The target is an M35 family metallo-endopeptidase.

Target sequence: MLRLASLCVLLLYAGLPAAANERYAGCNAEQTKIIDEALATAKDLTLKAAVAVGDTPDYQRWFGSYSDANAERVRASLKSVVTALRGGAVTAQCDRVSQRGCNAGEYAWVFANQPYLMHLCPAFFTLPPLTALRPGDRRSDNGTLEGTIVHEVSHFLHVADTEDHCYSRTECARMAQRDARRAIENADSYQYFTEDVTYFARQPTGDKPPAAMRSDR

Starting minibinder sequence: MDPETERAFRRLMAAYRRQIATLSALKAKFAGNEELVRRLHRQIMEVYEKLFEAQEELIRRKKASQ

A model of the two together, with the target as the first chain:
């Protein structure tokens, strides 16, 4: 009796393709489109915000008492965000919830010393684009895609090196009245100023709910 | 700073703002034409660059005269 061992052709399947060709690591096609549009919009909104810096009610609300020195820092910070976004160096990855990040409900985060990678959490994709909102819209209470990008990009050491002194519109507006120095270093203050002068034209008073938002681990 | 120089900068910035308003109105009027909307948006943002640069130069000159 002959052994039939010599005719077994094993079909070797190629291993699963590596995910290395994603435009943004860990992001699907829908998320990639959302990120591309939000990055382009954030660039344009931030340039408009830089033009809007002046002794105005919107400036005073988010940055406190106007002075030429403080306003110069605010314009420089906004210009640095525009420059980072224009250069095409700002990129993203889609993170999962882990012990290293996205475990406190934050939308995004960065390592301030690792420009220009944004870590986008699953919650980021629940945010509306700013262009889908009007002053007083309920969704503005949770922030926007573009506003979050302005916030995170401002944190990079070589951009604006912002801190997180406050997180809500109410808290940050209150801080600006008491401490303009903290306001001009505060990432959310740049977000709220940019959102207000570019899209909300009239100052909405609605605040997003308090949320754990971490920009660096 | 010379008052006539400051007036010239203010007139230049006002002209850029008027150009932005005109281009924005055209962009809204032709909202159904995606290619034209993209082109108009790019032109608007180019004018914002010029406006920002003019504003920065005015501020720099005013600071130097203090």
């Amino acid at each position: 009796m002959l052994r039939l061992a010599s005719l077994c052709v094993l079909l070797l399947y190629a291993g699963l393709p590596a995910a290395a060709n994603e435009r943004y690591a860990g992001c699907n096609a829908e998320q990639t489109k959302i990120i591309d549009e939000a990055l382009a919009t954030a660039k344009d909104l931030t340039l408009k915000a830089a033009v809007a810096v002046g002794d105005t009610p919107d400036y005073q609300r988010w940055f406190g008492s106007y002075s030429d020195a403080n306003a110069e820092r605010v314009r420089a910070s906004l210009k640095s965000v525009v420059t980072a976004l224009r250069g095409g160096a700002v990129t993203a990855q889609c993170d999962r919830v882990s012990q290293r990040g996205c475990n406190a409900g934050e939308y995004a985060w960065v390592f301030a010393n690792q420009p220009y990678l944004m870590h986008l959490c699953p919650a980021f994709f629940t945010l509306p684009p700013l262009t889908a909102l009007r002053p007083g819209d309920r969704r503005s209470d949770n922030g926007t895609l573009e506003g979050t990008i302005v916030h995170e990009v401002s944190h990079f050491l070589h951009v604006a090196d912002t801190e997180d002194h406050c997180y809500s519109r109410t808290e940050c507006a209150r801080m600006a009245q008491r401490d303009a120095r903290r306001a001009i270093e505060n990432a959310d203050s740049y977000q709220y100023f940019t959102e207000d002068v570019t899209y909300f034209a009239r100052q909405p008073t609605g605040d997003k709910p308090p949320a754990a938002m971490r920009s660096d681990r | 700073m010379d008052p006539e120089t400051e007036r010239a900068f203010r007139r230049l910035m006002a002209a850029y703002r008027r150009q932005i308003a005109t281009l924005s109105a055209l962009k809204a009027k032709f909202a159904g034409n995606e290619e034209l909307v993209r082109r108009l948006h790019r032109q608007i943002m180019e004018v914002y660059e010029k406006l920002f640069e003019a504003q920065e130069e005015l501020i720099r000159r005013k600071k130097a005269s203090q």

Structures and outcomes alike come from computation, not from measurement.

## Step 1: M45K, E49G, F52Y

With M45K, E49G and F52Y in the binder, predicted engagement of the target falls sharply. All three positions lie on binder helix 2. Originally, M45 rests against target D44, L47 and K48, E49 touches target L47 and forms a salt bridge with target R86, and F52 covers target L47, A50, V51 and K79. The variant cannot be placed reliably, and the effects of its edits cannot be separated. The starting sequence remains the working design.

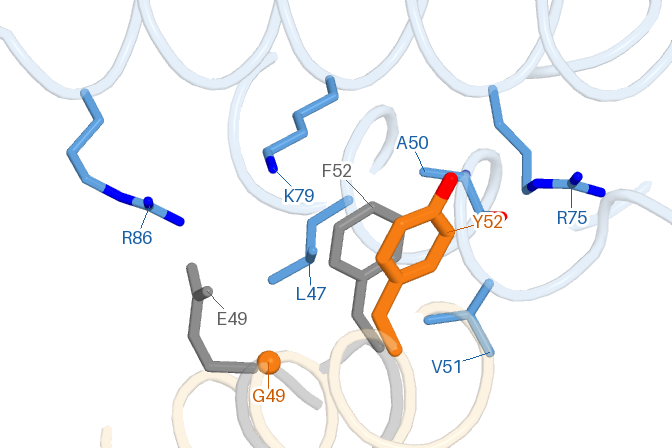
Binder edits F52Y and E49G are laid onto the earlier pose, with old side chains gray, new ones orange, and target residues including L47, K79 and R86 blue. Here and below, any dashes link polar atoms that lie close in one sampled model; the discussion ignores those that don't recur across predictions.

## Step 2: M45R

The M45R variant is predicted to bind far worse than the working design and is discarded. Methionine lies against target D44, L47 and K48, whereas arginine yields no dependable binding geometry. A charged side chain probably suits the nonpolar L47 poorly and may be repelled by K48, despite the nearby aspartate.

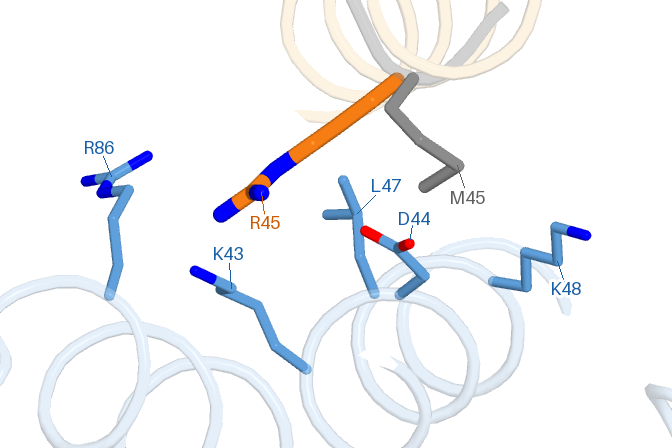
Binder edit M45R is shown with target D44, L47, K48 and R86.

## Step 3: Y48F

Y48F on binder helix 2 leaves predicted binding about level with the working design. The pose shifts, but phenylalanine meets target L47, K48 and V51, as tyrosine does. The hydroxyl therefore appears dispensable for this packing. The working design keeps Y48.

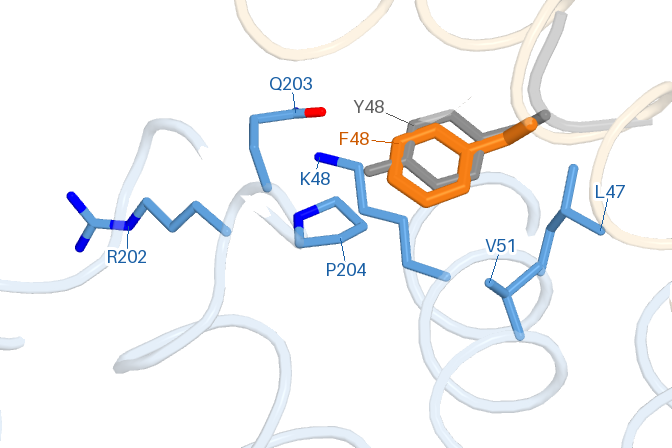
Binder edit Y48F is shown with target L47, K48, V51 and R202 to P204.

## Step 4: M45D, Y48M, Q55A

In modelled binding, the variant carrying M45D, Y48M and Q55A falls far short of the working design and is dropped. It has no trustworthy pose. The edits put a charge where methionine meets target L47, remove the ring lying on target L47, K48 and V51, and delete the helix 2 amide that hydrogen-bonds to the backbone of target V51. Any of these could contribute.

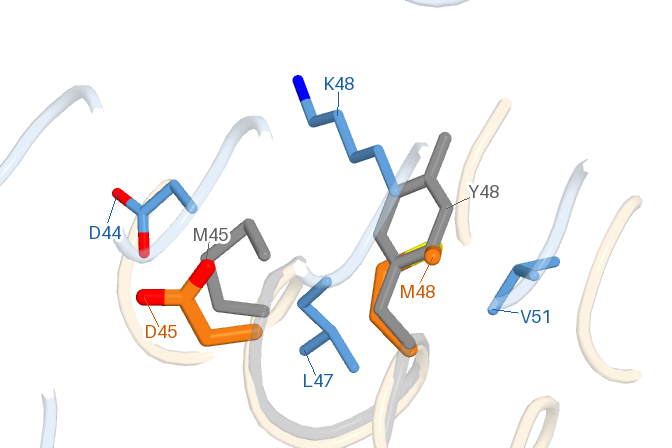
Binder edits Y48M and M45D are laid onto the earlier pose beside target D44, L47, K48 and V51.

## Step 5: M45H

If M45H is applied, binding is expected to drop steeply. No reliable arrangement replaces the methionine contacts with target D44, L47 and K48. Histidine is mostly neutral, so charge alone seems an incomplete explanation for the sensitivity of this position. The site probably favors a flexible, nonpolar chain, and binder M45 stays.

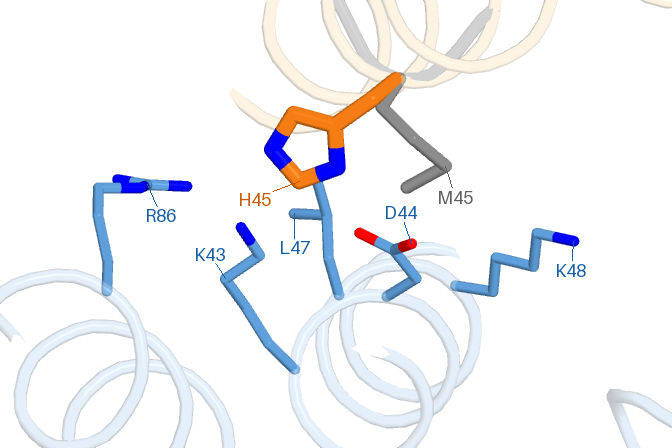
Binder edit M45H is laid onto the earlier pose near target D44, L47 and K48.

## Step 6: E56P

With E56P, computed engagement weakens greatly. Binder E56, on helix 2, forms a salt bridge with target R75, and the variant has no well-defined placement. Proline removes the charge and also lacks the backbone NH that a helix needs for hydrogen bonding, so the loss may reflect the missing ion pair, a distorted helix or both. The edit is not kept.

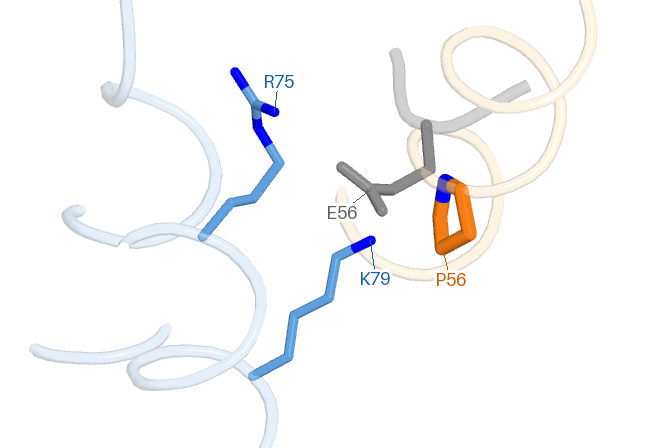
Binder edit E56P is shown with target R75 and K79.

## Step 7: F52Y

Compared with the working design, the F52Y variant has roughly equivalent predicted binding. Either ring lies across target L47, A50, V51 and K79, so the added hydroxyl seems tolerated without benefit. This suggests that the loss in step 1 owes more to M45K, E49G or both. The working design retains F52.

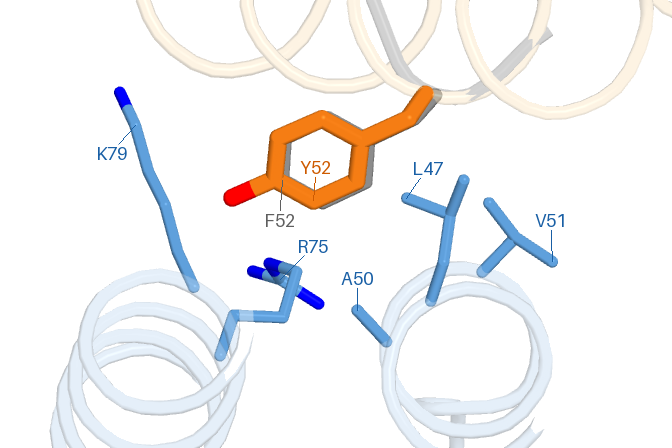
Binder edit F52Y is shown with target L47, A50, V51, R75 and K79.

## Step 8: Q19P, K50E, F52L

The combination of Q19P, K50E and F52L trails the working design by a wide margin in predicted binding and is set aside. Neither Q19 on binder helix 1 nor K50 on helix 2 contacts the target consistently, while F52 covers the patch around target A50. The variant cannot be positioned with confidence. Proline may disrupt helix 1, which could harm binding from outside the interface, but that edit is not isolated here.

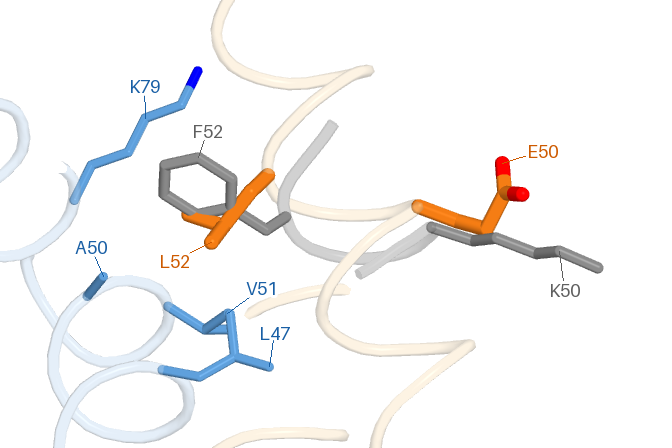
Binder edits F52L and K50E are shown with target L47, A50, V51 and K79.

## Step 9: I59P

Applying I59P lowers expected binding. Isoleucine, late in binder helix 2, leans on target R75, whereas proline makes no lasting contact. The pose shifts, and the salt bridge between binder K63 and target E72 disappears. Proline plausibly disturbs the end of the helix, displacing a contact one turn away. I59 is retained.

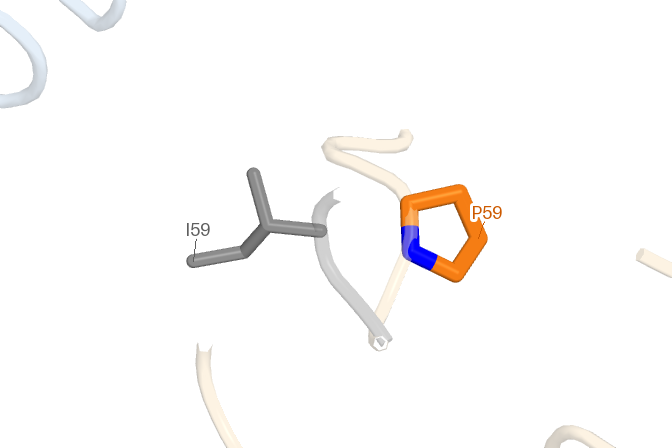
Binder edit I59P is shown with the old binder laid onto the new pose and no target residue close enough to draw.

## Step 10: M45S, E49K, Q55G

Under M45S, E49K and Q55G, predicted engagement declines severely, and the variant is discarded. No credible pose emerges. Serine offers little surface to target L47, lysine reverses the charge facing target R86, and glycine gives up the hydrogen bond to the target V51 backbone while tending to loosen a helix. Their individual costs are unresolved.

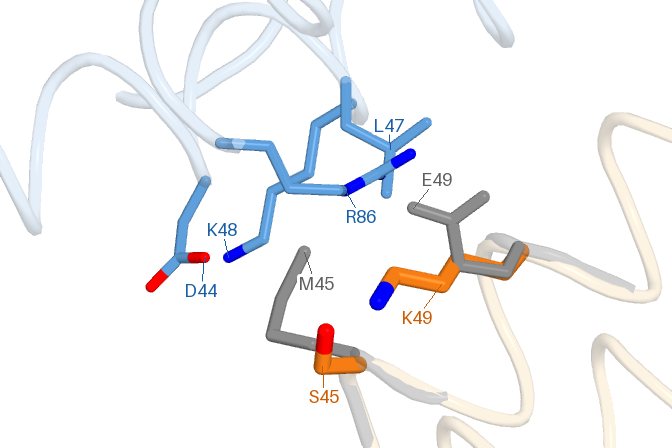
Binder edits M45S and E49K are laid onto the earlier pose beside target D44, L47, K48 and R86.

## Step 11: R17F

The R17F variant is predicted to bind better than the working design and replaces it. Arginine on binder helix 1 only grazes target V51, whereas phenylalanine settles against it, a plausible gain from matching two nonpolar side chains. The pose also shifts: binder F52 and Q55 now press against target R75, and Q55 hydrogen-bonds to it. Part of the benefit may thus arise through helix 2.

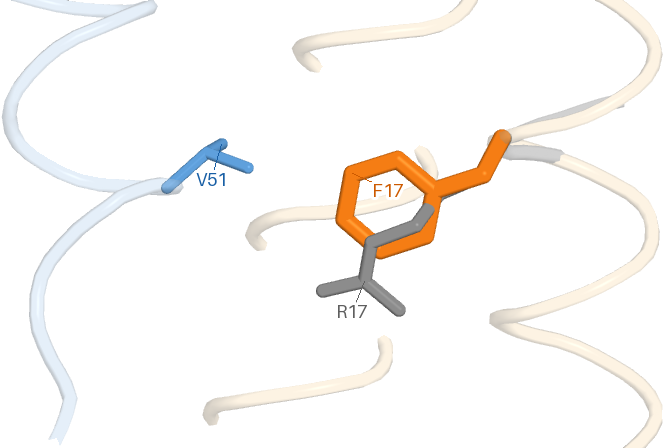
Binder edit R17F is shown beside target V51, with the old binder laid onto the new pose.

## Step 12: M13I, H41Q, Y48M

M13I, H41Q and Y48M together put predicted binding far below the working design, and none is carried forward. Position 13 on binder helix 1 has no stable contact before or after. On helix 2, Q41 preserves the histidine's hydrogen bond to target D44, and M48 still meets target L47, K48 and V51. These local contacts do not explain so large a drop. The pose does shift, however, and binder F17 loses target V51, which may contribute.

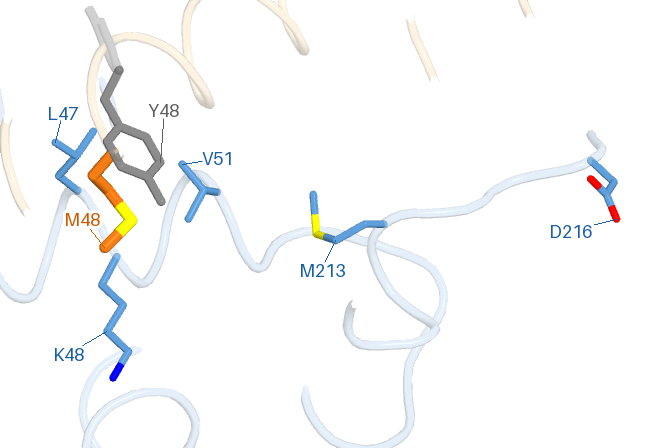
Binder edit Y48M is shown with target L47, K48, V51, M213 and D216.

## Step 13: M45E, E49P, I59L

Modelled binding with M45E, E49P and I59L lags far behind the working design, which stays unchanged. The variant's placement is too uncertain to assign contacts. Glutamate brings a negative charge toward target D44, proline removes the partner of target R86 and may bend helix 2, and leucine reshapes the side chain that meets target R75. The result fits the earlier losses at binder position 45 without singling out that edit.

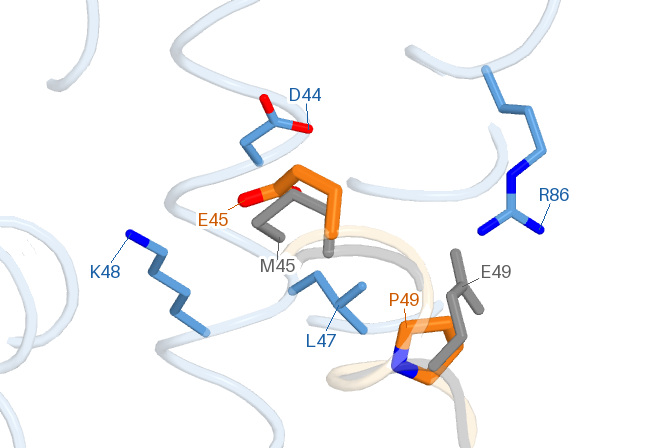
Binder edits M45E and E49P are laid onto the earlier pose near target D44, L47, K48 and R86.

## Step 14: E6K, F17Y, S24E

When E6K, F17Y and S24E are applied to binder helix 1, predicted binding rises, and all three enter the working design. Positions 6 and 24 previously lack consistent contacts. In the shifted pose, K6 lies against target D216 and E24 just brushes target K48. Both pairings are complementary in charge, though neither is modelled as a salt bridge.

The ring at binder position 17 moves from target V51 to target P209 and P210, and binder M13 gains contact with target M213. Aromatic rings often stack well on proline. The improvement may come from helix 1 engaging the target's C-terminal region, but no single edit can be credited.

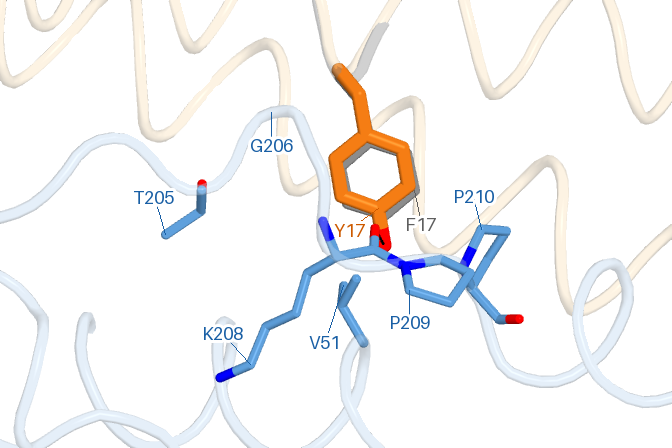
Binder edit F17Y is shown with target V51, P209 and P210, with the old binder laid onto the new pose.

## Step 15: E56Q

Predicted engagement wanes with E56Q. The salt bridge to target R75 gives way to glancing contact with target E72 and R75. Because glutamine is close to glutamate in size and is comfortable in a helix, this step points to the value of the negative charge more directly than E56P does. Binder E56 stays.

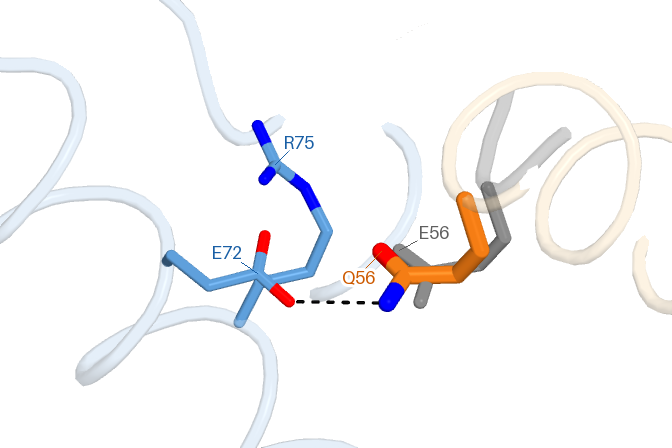
Binder edit E56Q is shown with target E72 and R75.

## Step 16: R10H, E49V, F52L

Against the working design, the variant with R10H, E49V and F52L is computed to bind worse and is not adopted. Position 10 on binder helix 1 loses its faint contact with target M213. V49 only skims target L47 and R86, without the former salt bridge, and L52 keeps target L47, A50 and V51 but loses R75 and K79.

As the pose shifts, binder M13 leaves target M213 and binder Y17 leaves target P210. A new salt bridge from binder E46 to target R86 and contact between binder E56 and target K79 apparently fail to compensate.

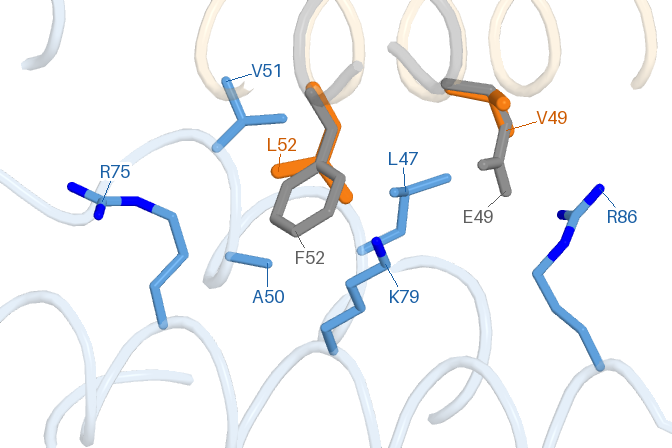
Binder edits F52L and E49V are shown with target L47, A50, V51, R75, K79 and R86.

## Step 17: R10N, M13S, F52L

R10N, M13S and F52L leave predicted binding essentially flat, so the working design is unchanged. Binder N10 and S13 make no steady contact with target M213, but L52 retains all the phenylalanine's partners, including target R75 and K79. In the shifted pose, binder M1 gains a backbone hydrogen bond to target D68 and binder E56 meets target K79, while binder I59 loses target R75. Gains may offset losses. Leucine appears tolerable at position 52 in this setting, which makes E49V a plausible but unproven cause of the decline in step 16.

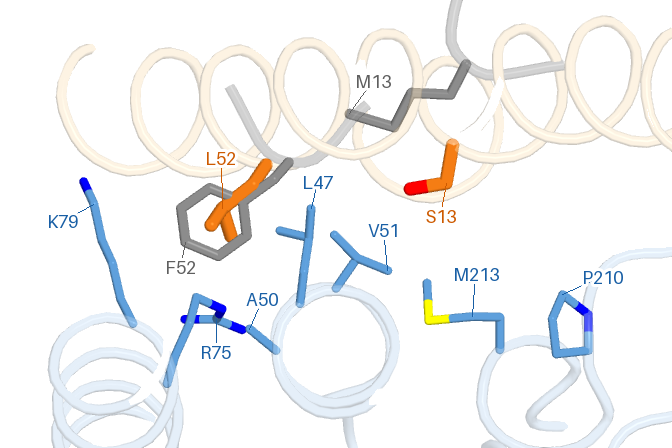
Binder edits F52L and M13S are shown with target residues including L47, V51, R75, K79 and M213.

## Final design and target preferences

The best design overall comes from step 14. It differs from the start by E6K, R17Y and S24E, has a confidently modelled interface, and is predicted to bind far better than the start.

Final sequence: MDPETKRAFRRLMAAYYRQIATLEALKAKFAGNEELVRRLHRQIMEVYEKLFEAQEELIRRKKASQ

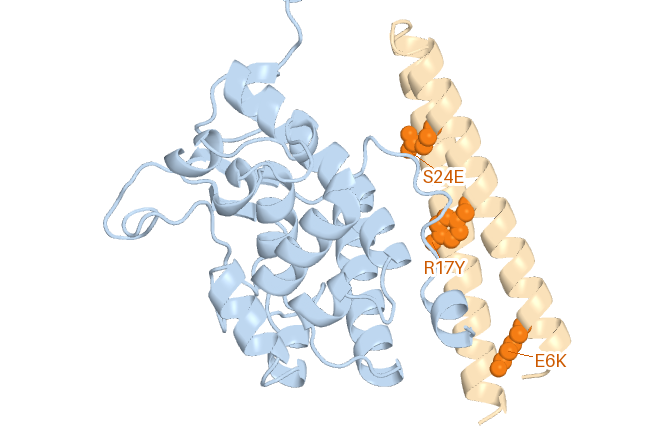
The final complex is shown with the target pale blue, the binder pale orange and the side chains that differ from the start as orange spheres.

The predictions favor a nonpolar face on binder helix 2, formed by M45, Y48, L51 and F52, over target L47, A50 and V51. Methionine is preferred at position 45, where arginine or histidine alone causes a large predicted loss. Positions 48 and 52 accept either phenylalanine or tyrosine. Leucine at 52 is tolerated in one combination, while methionine at 48 appears only in combinations that fare much worse.

Around this face, the modelled interface pairs binder H41 with target D44, E49 with target R86, Q55 with target R75 and the V51 backbone, E56 with target R75, and K63 with target E72. Binder I59 rests against target E72 and R75. Among the polar positions, the case for an acidic residue at 56 is the clearest.

On helix 1, the predictions favor an aromatic residue at position 17. Tyrosine there, together with K6 and E24, accompanies an interface extended to target P209, P210, M213 and D216. They disfavor charged or polar residues at position 45, removal of the charge at 56 and proline within the helices. Replacing binder E49 also looks unfavorable, although that evidence comes only from combined edits.